Mutating a nanobody against a betaproteobacterial acylphosphatase

The starting design is a nanobody that sits on a mostly helical patch of acylphosphatase from Betaproteobacteria. All complexes described here are predicted, and each effect on binding is computed from the modelled interface rather than measured.

Target sequence: MPELHVIVSGRVQGVGFRDATQDMGQQLGLAGWVRNRSDGTVQVYARGEAPMLGELRAWLASGPPLARVDGVLDLPVSGNERSISPSQSFARLPTL

Starting nanobody: QVQLVESGGGSVQPGGSLRLSCVVSGYTFPIRLMGWFRQVPGKGLEWVSGINPATGVKYYADSVKGRFTISQDNAKNTVYLQMNSLKPEDTAMYYCAALVFDSVANRYYRYWGKGTQVTVSS

Here is the predicted structure of the unmutated complex.
């Protein structure tokens, strides 16, 4: 199954980014999660059909209205990201 | 509202070809994705192929790569699925689908055609 794992940088915390990402993932029928990072970034993992992951990636480049996205950086998928199993849902995870 | 009309289904022998068409009308927000799904009786809906009309990026399920080609004619608001080297397992009802993003509501909407039957048998 196709997967997406990214770090989103910019003014992306405190602007509703996690809630908006969760909403978009759910609308696109993707499973995954989103969390803040202590370095000020937002981390997103998703899995599902490639065209829907493409839509999520495109949306993440802008984010919600108050966000300013400076970059979307691909990360490898490790066992940890995959093993966090919100069964068939898109979750907000605690800050790490 | 958004309407999708498929055509081009029919019966062919294994190894044959068919070309499906889907004409789209009635949209006011941009179409983000156009595509095809299929359903075999007794099985779930299977995604087949998709295209982003703005970028031309194309997507294929592994089961159809190399045999099916998706294309578009934006002047005619039409998406095509050229199906070559057809196999009995390609027999299904084929549905055209569109994904629209309403940027005011921040919401995706999905629209479906009524389907066109493809039958591959000797």
């Amino acid at each position: 199954m196709p997967e997406l794992h990214v770090i989103v940088s910019g003014r992306v915390q405190g602007v509703g980014f996690r809630d908006a990402t969760q909403d978009m993932g759910q609308q696109l029928g993707l499973a995954g999660w989103v969390r803040n990072r202590s370095d000020g970034t937002v981390q997103v993992y998703a899995r599902g059909e490639a065209p829907m992951l493409g839509e999520l990636r495109a949306w993440l480049a802008s984010g919600p209205p108050l966000a300013r996205v400076d970059g979307v950086l691909d990360l490898p998928v490790s066992g940890n990201e995959r093993s966090i199993s919100p069964s068939q849902s898109f979750a907000r995870l605690p800050t790490l | 509202q958004v309407q999708l009309v498929e055509s081009g289904g029919g019966s062919v022998q294994p190894g044959g070809s068919l070309r499906l068409s889907c004409v789209v009308s009635g949209y006011t927000f941009p179409i983000r994705l156009m595509g095809w799904f299929r359903q075999v009786p007794g099985k779930g809906l299977e995604w087949v192929s998709g295209i982003n009309p703005a970028t031309g990026v194309k997507y294929y399920a592994d089961s159809v790569k190399g045999r099916f080609t998706i294309s578009q004619d934006n002047a005619k608001n039409t998406v095509y699925l050229q199906m070559n080297s057809l196999k009995p397992e390609d027999t299904a009802m084929y549905y055209c689908a569109a994904l629209v993003f309403d940027s005011v509501a921040n919401r995706y909407y999905r629209y479906w055609g009524k389907g066109t039957q493809v039958t591959v048998s000797s």

Numbering runs sequentially along each chain, not by an antibody scheme. In the nanobody's CDR3, Y108 lies against target M24, Q27, L28 and E55, while N106, R107 and R110 gather around target Q27. From CDR1, R32 forms a salt bridge with target E55. Nanobody L33, W47, Y59 and L99 together cover the target stretch from E49 to M52. Each round mutates the baseline, the best nanobody so far.

Round 1. What does Y108F do, given that the tyrosine hydrogen-bonds to target E55?

Result: Predicted affinity increases, and Y108F joins the baseline. The ring keeps its neighbours and the backbone still bonds to target Q27, but the bond to E55 is gone. The hydroxyl may not have repaid the cost of shedding its water.

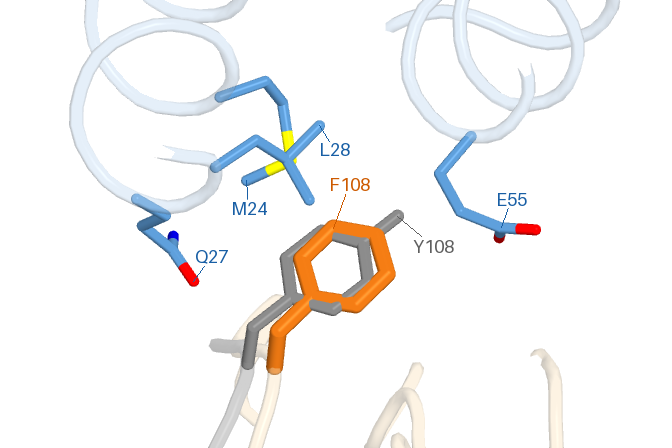
Y108F, with the old side chain gray, the new one orange, and target M24, Q27, L28 and E55 blue. The close-ups each come from a single predicted structure, whose polar contacts are dashed; the text follows the consensus of the predictions, so the two can differ.

Round 2. What if L33V, N52L and R107K accompany the reversal F108Y? L33 touches target P51 and E55, N52 grazes E55, R107 rests on Q27, and F108 sits as just described.

Result: The rank is about the same, so the baseline stays. V33 trades target P51 for M52, L52 reaches P51 and G54, K107 only brushes Q27, and Y108 regains its bond to E55. Gains and losses may cancel.

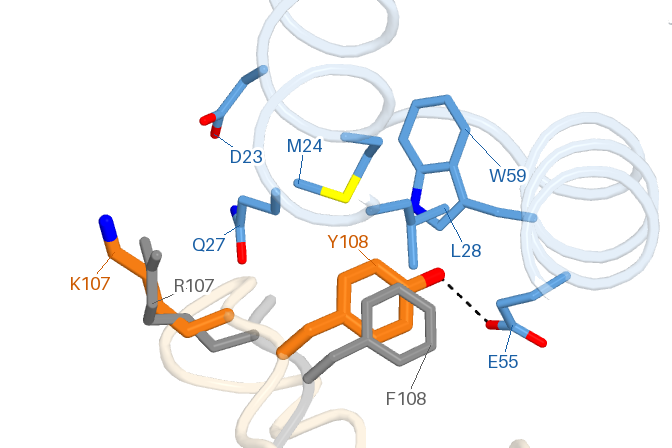
F108Y and R107K near target M24, Q27, L28 and E55.

Round 3. How do the aromatic mutations L33F and R107Y fare, where leucine meets target P51 and E55 and arginine meets Q27?

Result: They are predicted to be very damaging and are dropped. The nanobody cannot be placed reliably, so no contacts show whether added bulk or lost charge is responsible.

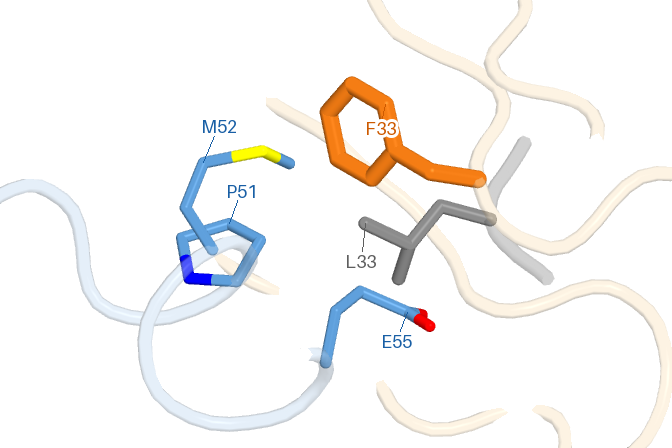
L33F beside target P51, M52 and E55.

Round 4. What comes of M34R in CDR1 and V104A in CDR3, where neither old residue steadily touches the target?

Result: The pair is predicted to strengthen binding, and both are carried forward. The new residues make no steady target contact either. An indirect effect on loop shape is possible, but the contacts do not explain the gain.

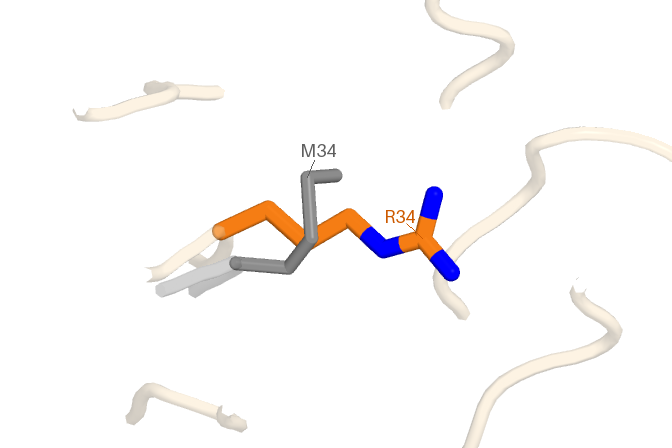
M34R, with no target residue near enough to draw.

Round 5. Does R107K alone matter, with the arginine lying against target Q27?

Result: It is predicted to be tolerated, with no real gain, and the baseline keeps arginine. Lysine only skims Q27, and nanobody F101 loses contact with target M24. Keeping a long, positive side chain may be enough here.

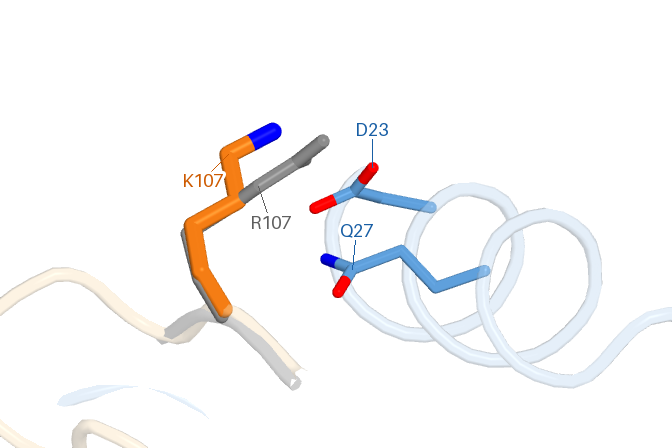
R107K beside target D23 and Q27.

Round 6. What about R32Q with Y59L? R32 pairs with target E55, and Y59 in CDR2 covers target A50 and P51.

Result: The variant ranks far lower and is set aside. No dependable binding geometry emerges. Glutamine cannot form a salt bridge and leucine lacks a flat ring to lay against proline, so either loss could be the cause.

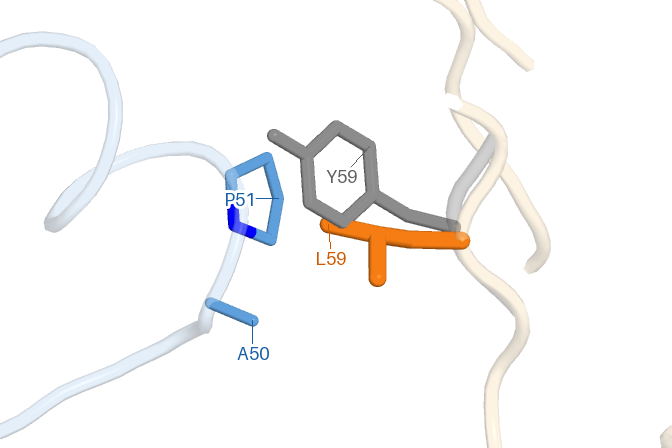
Y59L, overlaid on the baseline's pose, with target A50 and P51.

Round 7. How does F108W suit the spot where phenylalanine meets target M24, Q27, L28 and E55?

Result: Predicted affinity decreases sharply, so F108 stays. Tryptophan keeps the same partners, while nanobody L33 gains target M52 and R107 bonds to Q27. The contacts therefore do not account for the drop, though the larger ring may fit with strain.

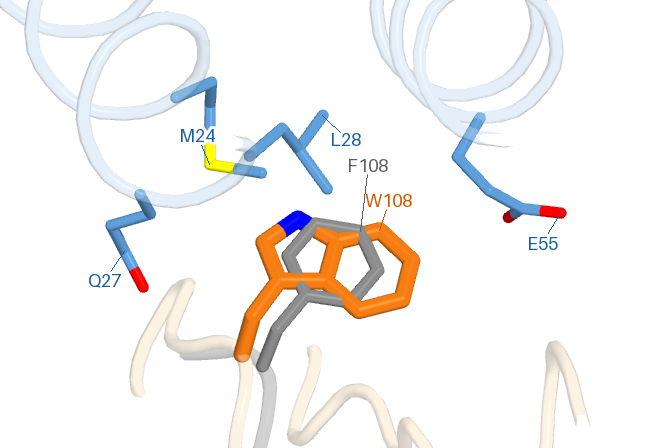
F108W among target M24, Q27, L28 and E55.

Round 8. What follows from N52L and R107L, replacing a glancing contact with target E55 and a fuller one with Q27?

Result: They are predicted to weaken binding greatly, and neither is kept. The nanobody's placement becomes uncertain. Since L52 was tolerated alongside K107 in round 2, suspicion falls on losing the charge at 107, although that change is not isolated.

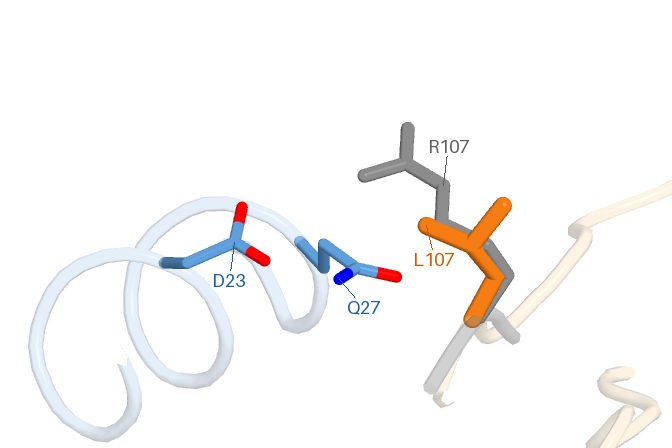
R107L beside target D23 and Q27.

Round 9. How do L33V, V57E, K58T and R107K act together? L33 touches target P51 and E55, R107 touches Q27, and the two CDR2 residues have no steady target partner.

Result: The design ranks lower and is dropped. V33 touches target P51, M52 and E55, K107 grazes Q27, and E57 and T58 stay out of the interface. L33V and R107K both appeared in a tolerated variant, which hints at an indirect cost from the CDR2 mutations.

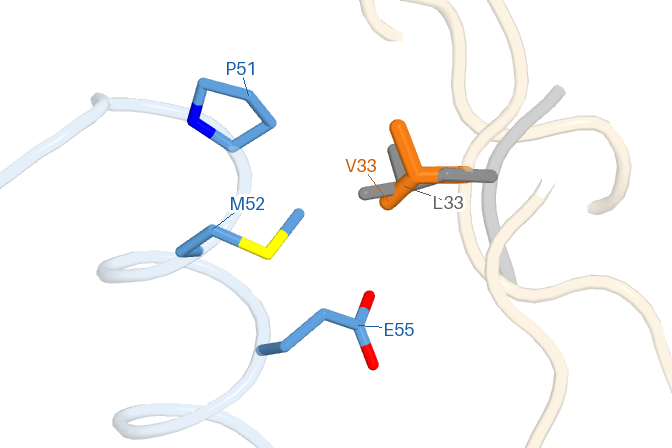
L33V with target P51, M52 and E55.

Round 10. What happens when F101Y adds a hydroxyl to the CDR3 ring resting on target M24 and W59?

Result: Predicted affinity decreases, and F101 remains. Tyrosine makes only faint contact with either residue. A polar tip probably suits this greasy methionine and tryptophan surface poorly.

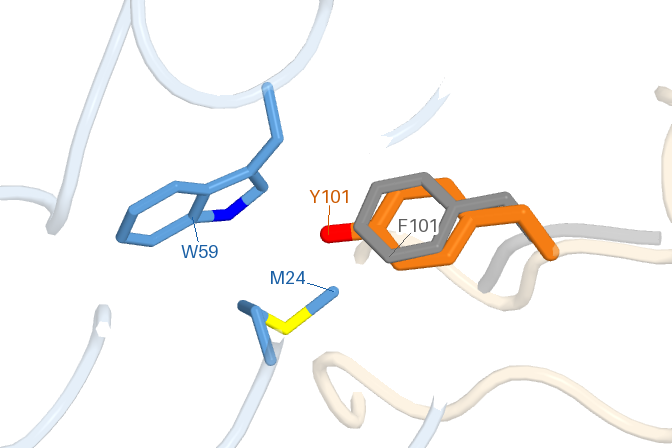
F101Y beside target M24 and W59.

Round 11. What is the effect of N52H with N106V? N52 grazes target E55, while N106 hydrogen-bonds to target W59 and, through its backbone, to Q27.

Result: The pair is predicted to be damaging and is not kept. H52 still only grazes E55. V106 retains the backbone bond but loses the one to W59, and nanobody F101 also slips off W59. Loosening around that tryptophan is a plausible cause, though H52 may contribute.

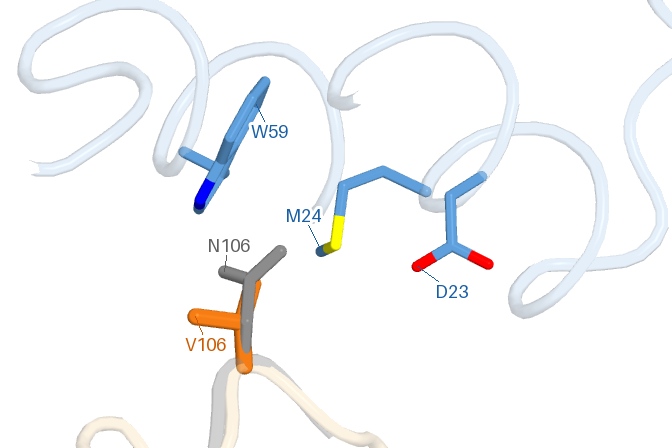
N106V near target D23, M24 and W59.

Round 12. What if N106R instead replaces that asparagine, with its bonds to target W59 and Q27?

Result: Predicted affinity is essentially unchanged, as is the baseline. Arginine keeps the backbone bond, stretches over target A20, M24 and W59, and forms a salt bridge with D23. Losing the hydrogen bond to W59, along with nanobody R107's contact with Q27, may offset these additions.

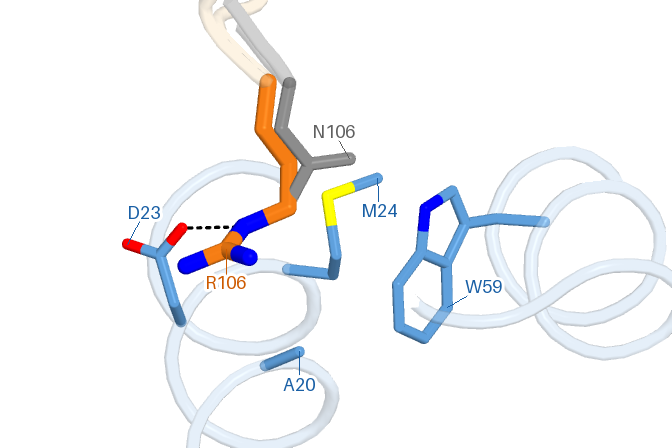
N106R with target A20, D23, M24 and W59.

Round 13. Where do R32K, L33V, L99A and F108W lead? R32 pairs with target E55, L33 meets P51 and E55, L99 touches M52, and F108 lies among M24, Q27, L28 and E55.

Result: The variant ranks far lower and is discarded. Its modelled position is too uncertain for contacts to be read. F108W was very damaging alone and could suffice, so little is learned about the others.

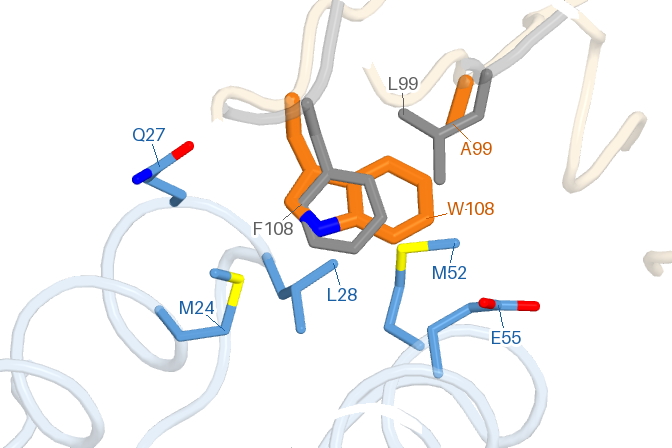
F108W and L99A with target M24, Q27, L28, M52 and E55.

Round 14. How does the nanobody respond to R32N, N52A, Y59F and F101Y? R32 bridges to target E55, N52 brushes it, Y59 covers A50 and P51, and F101 rests on M24 and W59.

Result: Predicted affinity decreases steeply, and the baseline stands. N32 holds target E55 by a hydrogen bond instead of a salt bridge, A52 loses touch, and F59 keeps the tyrosine's partners. Y101 bonds to target W59 but leaves M24. The lost charge may compound the cost already seen for F101Y.

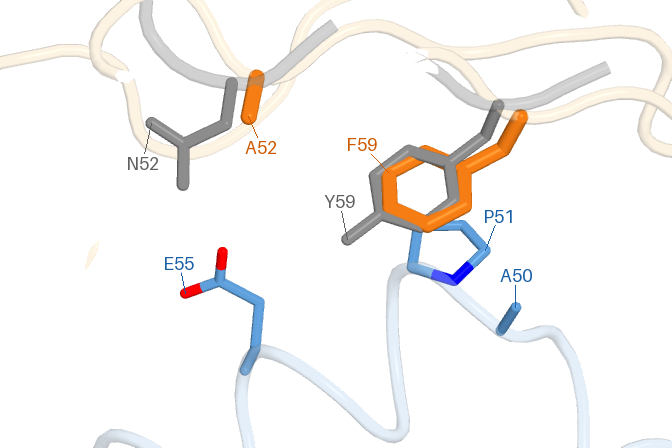
Y59F and N52A near target A50, P51 and E55.

Round 15. What does L33F do when paired with R107N? Again, leucine touches target P51 and E55, and arginine touches Q27.

Result: Binding is predicted to weaken greatly, so both are dropped. F33 shifts from target E55 to M52, and N107 hydrogen-bonds to Q27. Nanobody F101 loses target M24 and F108 no longer lies against Q27, suggesting that one or both mutations unsettle CDR3.

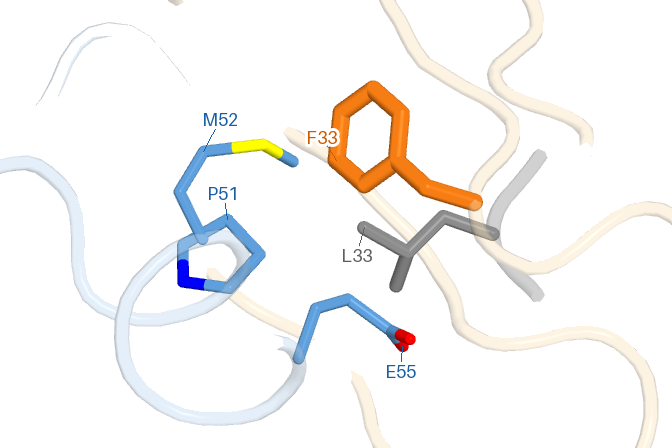
L33F with target P51, M52 and E55.

Round 16. What comes of combining K58I, V100L, N106R and R107K? K58 and V100 lack steady target contacts, N106 bonds to target Q27 and W59, and R107 leans on Q27.

Result: The set is predicted to be advantageous and becomes the baseline. R106 again spans target A20, M24 and W59 and pairs with D23, while K107 skims Q27 and L33 leaves E55. I58 and L100 stay off the target. N106R and R107K were each neutral alone, so the gain may come from their pairing or from indirect effects of the other two.

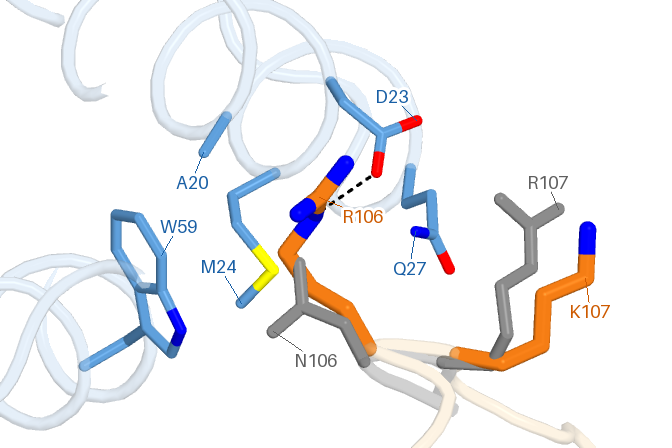
N106R and R107K with target A20, D23, M24, Q27 and W59.

Round 17. What does the reversal R106N do, given arginine's salt bridge to target D23 and its contacts with A20, M24 and W59?

Result: The rank hardly moves, and the baseline keeps R106. Asparagine touches M24, keeps the backbone bond to Q27 and restores the bond to W59, while nanobody L33 regains target E55. The previous gain apparently does not depend on the D23 salt bridge.

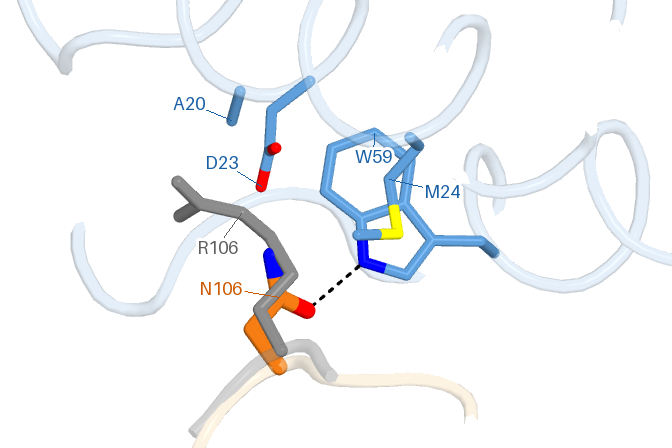
R106N near target A20, D23, M24 and W59.

The best design overall comes from round 16. It carries M34R, K58I, V100L, V104A, N106R, R107K and Y108F, ranks far higher than the start, and has a confidently predicted interface.

Final nanobody: QVQLVESGGGSVQPGGSLRLSCVVSGYTFPIRLRGWFRQVPGKGLEWVSGINPATGVIYYADSVKGRFTISQDNAKNTVYLQMNSLKPEDTAMYYCAALLFDSAARKFYRYWGKGTQVTVSS

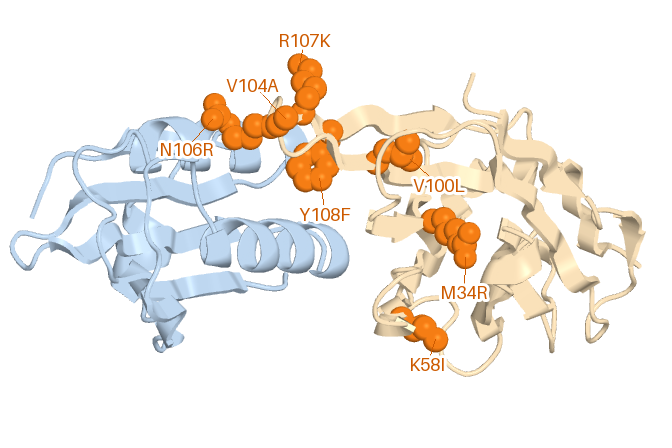
The final complex, with the target pale blue, the nanobody pale orange, and side chains that differ from the start as orange spheres.

For this target, the predictions favor two phenylalanines in CDR3: F108 against target M24, Q27 and L28, and F101 against target M24 and W59. As single changes, tyrosine ranks lower at either position and tryptophan far lower at 108. Target Q27 anchors the loop through bonds to the nanobody backbone at 106 and 108. Position 106 does about equally well with asparagine or arginine, both of which engage target W59. Position 107 accepts arginine or lysine, whereas every variant with an uncharged residue there ranks far lower, though always alongside another mutation.

Across the rest of the site, the predictions favor keeping positive R32 against target E55, aromatic Y59 over A50 and P51, and leucines at 33 and 99 against P51 and M52. They argue against neutralizing position 32 or putting phenylalanine at 33, although that evidence comes only from combined mutations. Changes away from the interface can also raise predicted affinity, while extra contacts alone do not guarantee it.